# A nanobody against a MarR-type helix-turn-helix protein

The target is an HTH MarR-type domain-containing protein from Actinomycetes, possibly one domain of it. The site is mostly helical, with a short loop beside a cluster of hydrophobic side chains.

Target sequence: MSPQEELAEDFAQHYVRLGMTTTAARVLGHLLVEPSGRADAPSLAAALGVAKSSMSVALATLETLGLVVRSRPPRERRDSYALGDDAFEKAFASKLPALSSFAALADRGLELAEPDSSSAQRLERMRAFYAFMLREFPKLLDQWQRESVGGQT

Starting nanobody: QVQLVETGGGLVQAGGSLRLSCAASGNTSGIFILGWYRQAPGKQRELVAAITNDGRTFYADSVQGRFTISRDNAKNAVYLQMNSLTPEDTAVYFCNAEADDGLTLFGVYQYWGQGTQVTVSS

The predicted pose of the binder on its target:
């Protein structure tokens, strides 16, 4: 296995640990190490040893998550896939509703918890943490975007 | 959580047609792909067809041109129209949904129905 293939698989295993399906994770790993940064679905299916239809589903998943951008360059017969310019920012931003859901669960838990219990203290800290994250995380993503655009020395 | 319930399976003669239906219930707003898989005795479960929220469809080569997947977003339902059936199409057919799990950074849940038997007699 080449060093590039090993690196792609190492990326893929990290994405799997973060909850991504195996095929989607391997597509991301492949695109990260591909010198052109692009591939079509038949080339990806061949490289990863998966059926054409399974590759199409994996690419649709990645496109929906905002991680991969599909395009059809002029004079090309097939769609081309690449990592989106802000794929990682989009992945983090897509989880903001989950932070709201956990904050709501902490509120429900506090209604049931015995006052001044260890459970109540943990739930209060959980609620405070998720409220802070909901307020601050969008600001951090905006700051990153500005710094990335202006990040020339 | 998403629950998937399949209907429409049964016995049909070769050359015949059958329509499978799958109703999704629960927190369906995170679903971005609905699909059908099948598993014949002694074989691995395989993708048959899938449809995205924006209407793109994908088919296994073995069913291309004979099967049509469709969805009704208002009813949270997905359908598989199966035409020109052969005995090789005999399998348990499972409805599948891919959804954002809401819990992990890149997580995608897959939800499965209980399956419906399709038997094609010669």
């Amino acid at each position: 296995m080449s060093p590039q293939e090993e690196l792609a698989e190492d990326f893929a295993q990290h994405y799997v640990r973060l909850g991504m399906t195996t095929t989607a994770a391997r597509v991301l790993g492949h695109l990260l190490v591909e010198p052109s940064g692009r591939a079509d679905a038949p080339s990806l299916a061949a490289a990863l040893g998966v059926a054409k239809s399974s590759m199409s589903v994996a690419l649709a998943t990645l496109e929906t998550l905002g991680l991969v951008v599909r395009s059809r360059p002029p004079r090309e017969r097939r769609d081309s896939y690449a990592l989106g310019d802000d794929a990682f920012e989009k992945a983090f931003a897509s989880k903001l509703p989950a932070l709201s859901s956990f904050a709501a669960l902490a509120d429900r838990g506090l209604e049931l918890a015995e006052p001044d219990s260890s459970s109540a203290q943990r739930l209060e800290r959980m609620r405070a943490f998720y409220a802070f994250m909901l307020r601050e995380f969008p600001k951090l993503l905006d700051q990153w975007q500005r710094e990335s655009v202006g990040g020339q020395t | 959580q998403v629950q998937l319930v399949e209907t429409g399976g049964g016995l049909v003669q070769a050359g015949g047609s059958l329509r499978l239906s799958c109703a999704a219930s629960g927190n369906t707003s995170g679903i971005f792909i609905l699909g059908w898989y099948r598993q014949a005795p002694g074989k691995q479960r395989e993708l048959v067809a899938a449809i995205t929220n924006d209407g793109r469809t994908f088919y296994a080569d073995s069913v291309q041109g004979r099967f049509t997947i469709s969805r009704d977003n208002a009813k949270n339902a997905v359908y598989l129209q199966m035409n020109s059936l052969t005995p090789e199409d005999t399998a348990v057919y499972f409805c599948n949904a891919e959804a954002d799990d809401g819990l992990t950074l890149f997580g995608v849940y897959q939800y499965w129905g209980q399956g419906t038997q399709v038997t094609v007699s010669s």

Numbering runs sequentially along each chain and follows no antibody scheme. The structures and binding effects, however plausible, are computed rather than measured.

The binder's CDR1 and CDR2 lie against the target helix spanning Ser53 to Thr64, while CDR3 reaches the target's Gly19 loop and Lys95 helix. Each mutant is compared with the parent, the best design so far, and replaces it only by scoring above it.

## CDR3 and its neighbouring loops

The first mutant carries Ile33→Met, Phe58→Leu, Thr104→Asn and Gly107→Tyr, and scores below the parent. In CDR2, Leu58 meets target Val57 instead of Ala60. CDR3 loses backbone hydrogen bonds from position 104 to target Lys95 and from Val108 to target Gly19. Any of these changes could contribute.

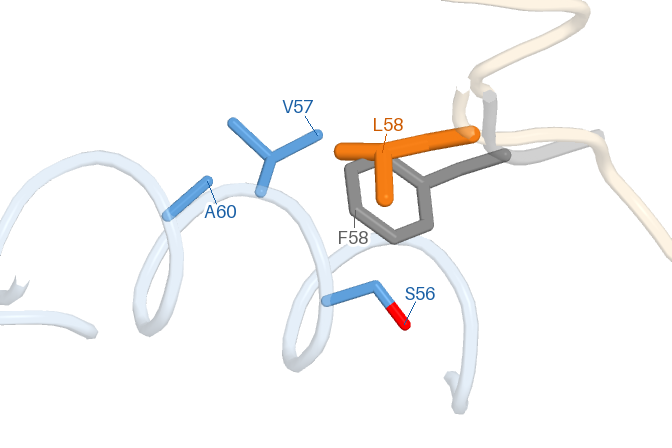
Phe58→Leu beside target Ser56, Val57 and Ala60, with the old side chain gray, the new one orange and target residues blue. These views use one predicted model apiece and draw its polar contacts as dashes; a bond that most other predictions lack is treated as absent in the text.

Thr57→Ala with Leu105→Pro scores above the parent, and both edits carry forward. Binder position 57 has no stable contact either way. Pro105 rests on target Ala91 and Phe92, as leucine does, and neighbouring Phe106 now reaches Phe92 too. Proline restricts the backbone and may help position that neighbour.

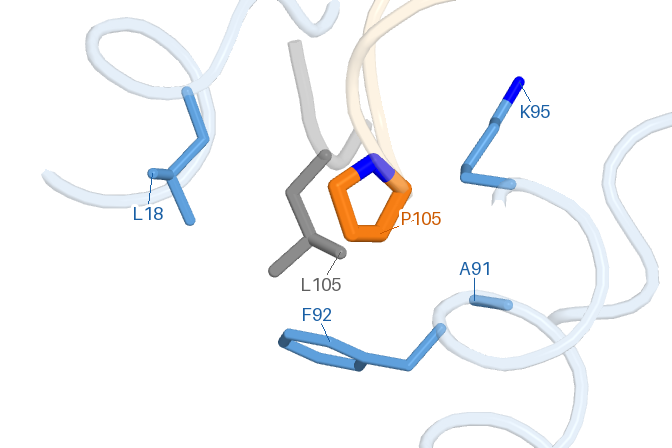
Leu105→Pro with target Ala91, Phe92 and Lys95.

Adding Asp101→Asn and Thr104→Asn gives a mutant that scores above the parent and replaces it. Asn104 keeps the hydrogen bond to the target's Leu18 backbone but gives up the one to Lys95, while Asn101 has no steady partner. Binder Leu103 gains target Ala98 and Leu99, and binder Val108 gains target Leu65, so the benefit may come indirectly through packing.

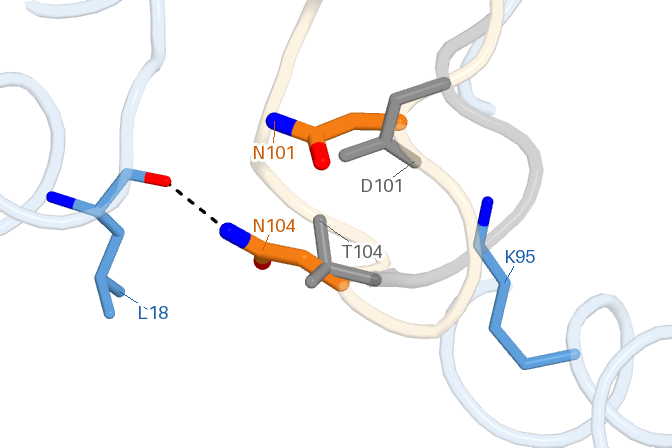
Thr104→Asn and Asp101→Asn near target Leu18 and Lys95.

Phe32→Tyr with Gly102→Asp scores about level with the parent, which stays. Either CDR1 ring covers target Thr61 and Thr64. The backbone hydrogen bond to target Lys95 passes from binder position 102 to 101, and lost packing on target Ala60 and Ala98 brings no evident net cost.

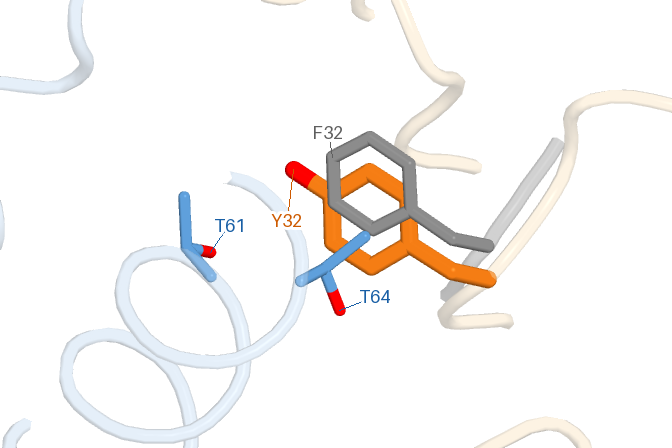
Phe32→Tyr against target Thr61 and Thr64.

## The hydrophobic cluster

With Asp100→Asn, Leu103→Ile, Pro105→Leu and Phe106→Thr, the mutant scores far below the parent. The binder's Phe106 ring sits among target Tyr15, Leu18, Met20, Leu67, Phe88 and Phe92, whereas small, polar threonine retains only Met20. Neutral Asn100 forfeits the salt bridge to target Lys95, and binder positions 103 and 105 lose packing too, so the damage is probably shared.

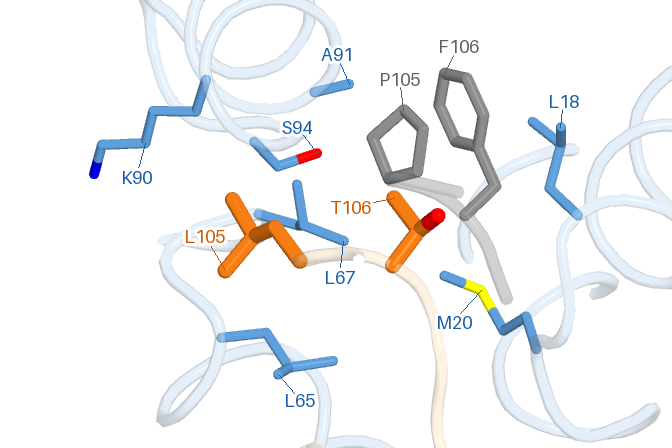
Phe106→Thr and Pro105→Leu among target Leu18, Met20, Leu67, Ala91 and Ser94.

Pro105→Val plus Val108→Ile also scores far below the parent. Val105 holds target Ala91 and Phe92 but loses Lys95. Ile108 gains target Thr61 but lacks the backbone bond to Gly19. Both replacements are hydrophobic, which suggests that loop shape matters as well as oily surface.

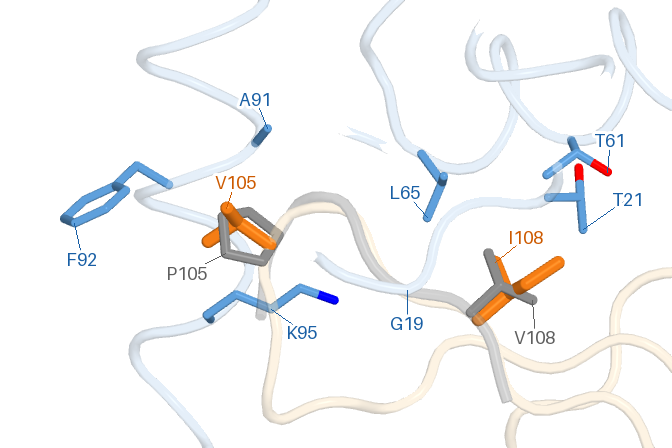
Val108→Ile and Pro105→Val with target Gly19, Thr61, Ala91 and Phe92.

The mutant combining Ile33→Ala, Tyr59→Leu, Leu103→Arg and Pro105→Gly scores far below the parent. It cannot be placed reliably on the target, so contacts offer no explanation. Plausibly, arginine's charge suits target Ala98, Leu99 and Phe102 poorly, and glycine loosens CDR3.

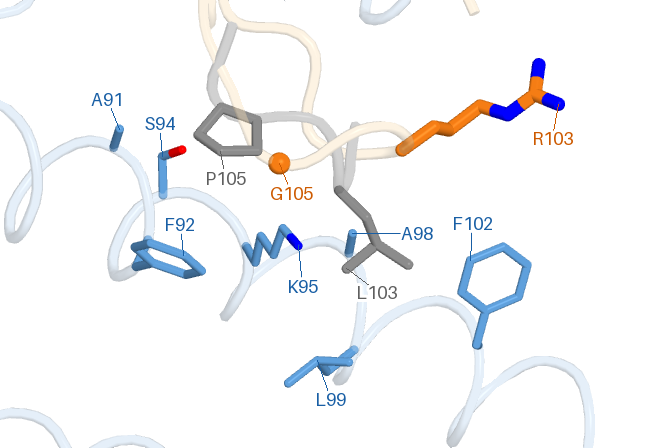
Pro105→Gly and Leu103→Arg with target Phe92, Ala98, Leu99 and Phe102.

## The target's Gly19 loop and charged residues

Arg56→Tyr and Gly107→Tyr together score below the parent. CDR2 loses its salt bridge to target Glu63, though also its closeness to the like-charged Arg70. Tyr107 lies against target Gly19, while binder Leu103 leaves target Phe102. The missing charge pair or the added bulk could be responsible.

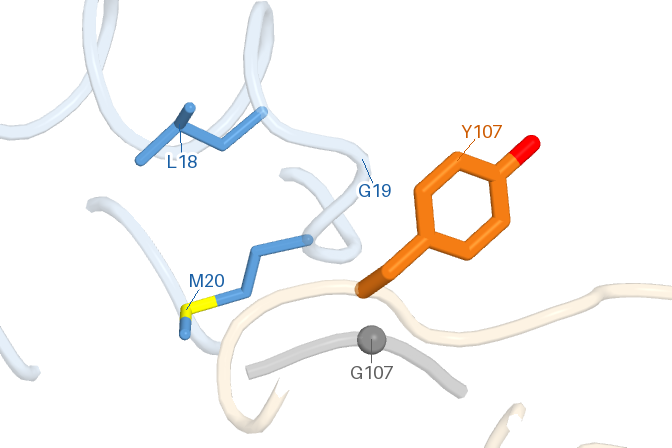
Gly107→Tyr beside target Leu18, Gly19 and Met20.

Asp100→Glu, Gly102→Glu, Gly107→Ala and Tyr109→Glu together score above the parent, and all carry forward. The longer Glu100 keeps the salt bridge to target Lys95 while reaching Thr64. Glu102 takes over target Ala98 from binder Leu103, and Asn101 now supplies the backbone bond to Lys95. Ala107 sets a methyl against target Gly19, which glycine only grazes, and Glu109 has no stable contact. The added packing may help, but no single edit can be credited.

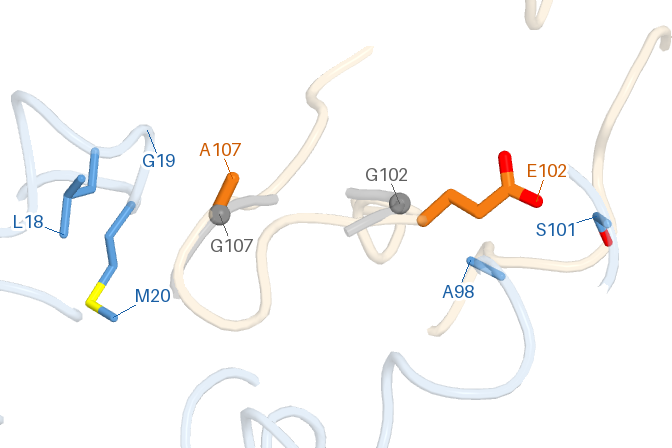
Gly107→Ala and Gly102→Glu near target Gly19, Ala98 and Ser101.

Pairing Glu100→Tyr with Phe106→Gln gives a mutant that scores far below the new parent. Tyr100 touches target Leu65 but cannot form the Lys95 salt bridge. Polar Gln106 leaves the hydrophobic cluster and meets only target Ala91. The acid and the ring again disappear together, so their contributions cannot be separated.

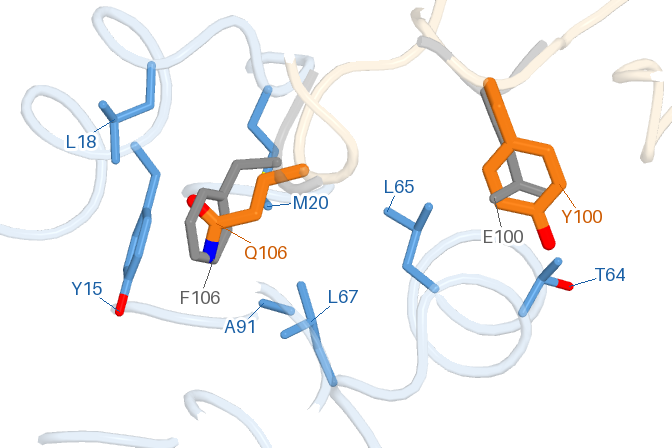
Phe106→Gln and Glu100→Tyr with target Tyr15, Met20, Leu65 and Ala91.

## The target helix around Ala60

Phe58→Leu, Tyr59→Arg, Leu103→Phe and Val108→Arg score far below the parent as a set. Phe103 adds packing on target Ala98, but Leu58 falls short of target Ala60. Arg108 loses both the backbone bond to target Gyl19's loop and the packing on Thr21, perhaps because a long, charged side chain fits poorly there.

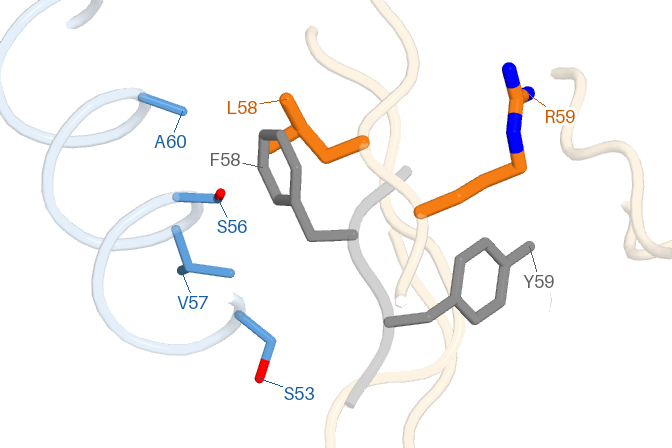
Phe58→Leu and Tyr59→Arg along target Ser53, Ser56, Val57 and Ala60.

With Phe58→His and Gln110→Tyr, the mutant scores below the parent. Tyr110 preserves the contact with target Thr21, while the smaller, more polar His58 keeps target Ser56 and Val57 but loses Ala60. An earlier mutant tolerates that loss, so it is at most a partial explanation.

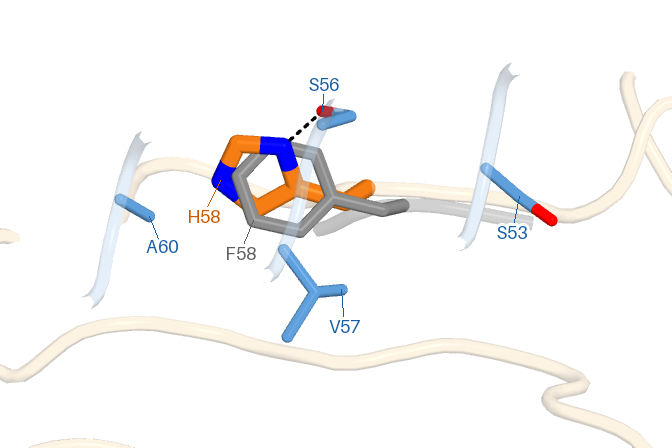
Phe58→His facing target Ser56, Val57 and Ala60.

Phe58→Ile combined with Asn104→Gly scores far below the parent. Ile58 trades target Ala60 for Ser53. Gly104 loses the hydrogen bond to target Leu18, and binder Glu100 and Asn101 both lose their bonds to target Lys95. Asparagine may therefore help organize this stretch of CDR3.

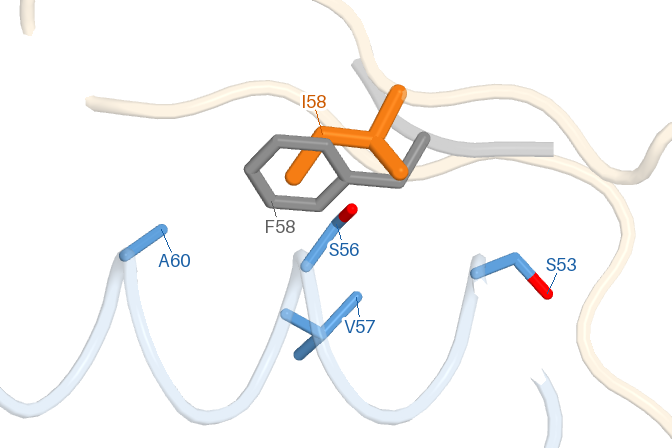
Phe58→Ile with target Ser53, Ser56, Val57 and Ala60.

Glu98→Ser with Asn101→Asp scores about the same as the parent and is not kept. The shorter Ser98 drops a hydrogen bond to target Thr61, which appears dispensable. Binder position 101 reaches target Lys95 through its backbone, and aspartate preserves that bond.

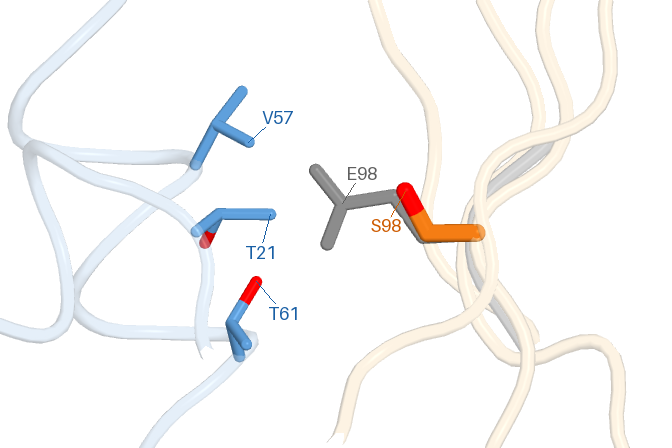
Glu98→Ser near target Thr21, Val57 and Thr61.

## Along CDR3 and CDR1

Carrying Asn53→Asp, Glu100→Asp, Pro105→Leu and Val108→Met, the next mutant scores far below the parent. Binder position 53 remains without a steady partner. Met108 finds new packing but loses the bond to target Gly19, while Leu105 and Phe106 both lose target Phe92. Asp100 misses target Lys95 despite reaching it in earlier parents, which suggests a shifted loop.

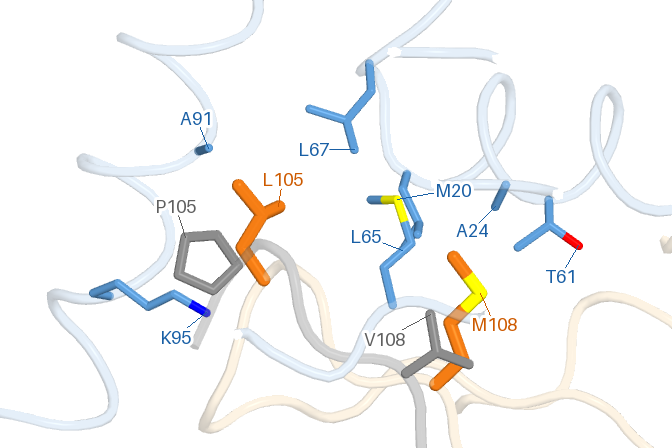
Val108→Met and Pro105→Leu with target Met20, Thr61, Leu65, Ala91 and Lys95.

Ile33→Phe with Asn104→Thr scores far below the parent as well. The larger CDR1 side chain presses on target Val57, Ala60 and Thr61, which isoleucine only brushes. Thr104 lacks the bond to target Leu18 that it makes in the starting design, so the new ring may displace the binder. Extra contact need not mean a better fit.

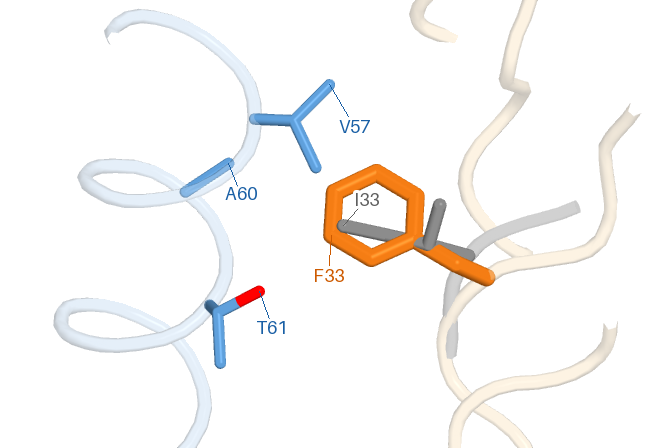
Ile33→Phe against target Val57, Ala60 and Thr61.

## The whole interface

The best design carries Thr57→Ala, Asp100→Glu, Asp101→Asn, Gly102→Glu, Thr104→Asn, Leu105→Pro, Gly107→Ala and Tyr109→Glu. It scores far above the start, and its interface is confidently predicted.

Final nanobody: QVQLVETGGGLVQAGGSLRLSCAASGNTSGIFILGWYRQAPGKQRELVAAITNDGRAFYADSVQGRFTISRDNAKNAVYLQMNSLTPEDTAVYFCNAEAENELNPFAVEQYWGQGTQVTVSS

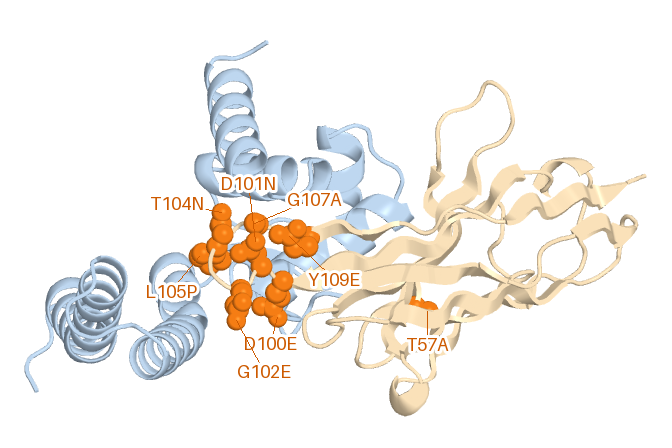
The final complex, with the target pale blue, the binder pale orange and side chains that differ from the start as orange spheres.

The predictions favor a binder whose CDR3 carries the interface, with aromatic Phe106 in the hydrophobic cluster and rigid Pro105 beside it. Around these they favor Asn104 bonding to the target's Leu18 backbone, an acid at 100 paired with target Lys95, and compact Ala107 and Val108 along the target's Gly19 loop. In CDR2, they favor keeping Phe58 against the target helix and Arg56 opposite target Glu63. Binder positions 32, 98 and 101 appear more tolerant.

Because every mutant combines edits, these preferences remain inferences. The predictions disfavor polar replacements at binder position 106, loss of the acid at 100 or the proline at 105, glycine at 104, and bulkier side chains at 33, 107 or 108.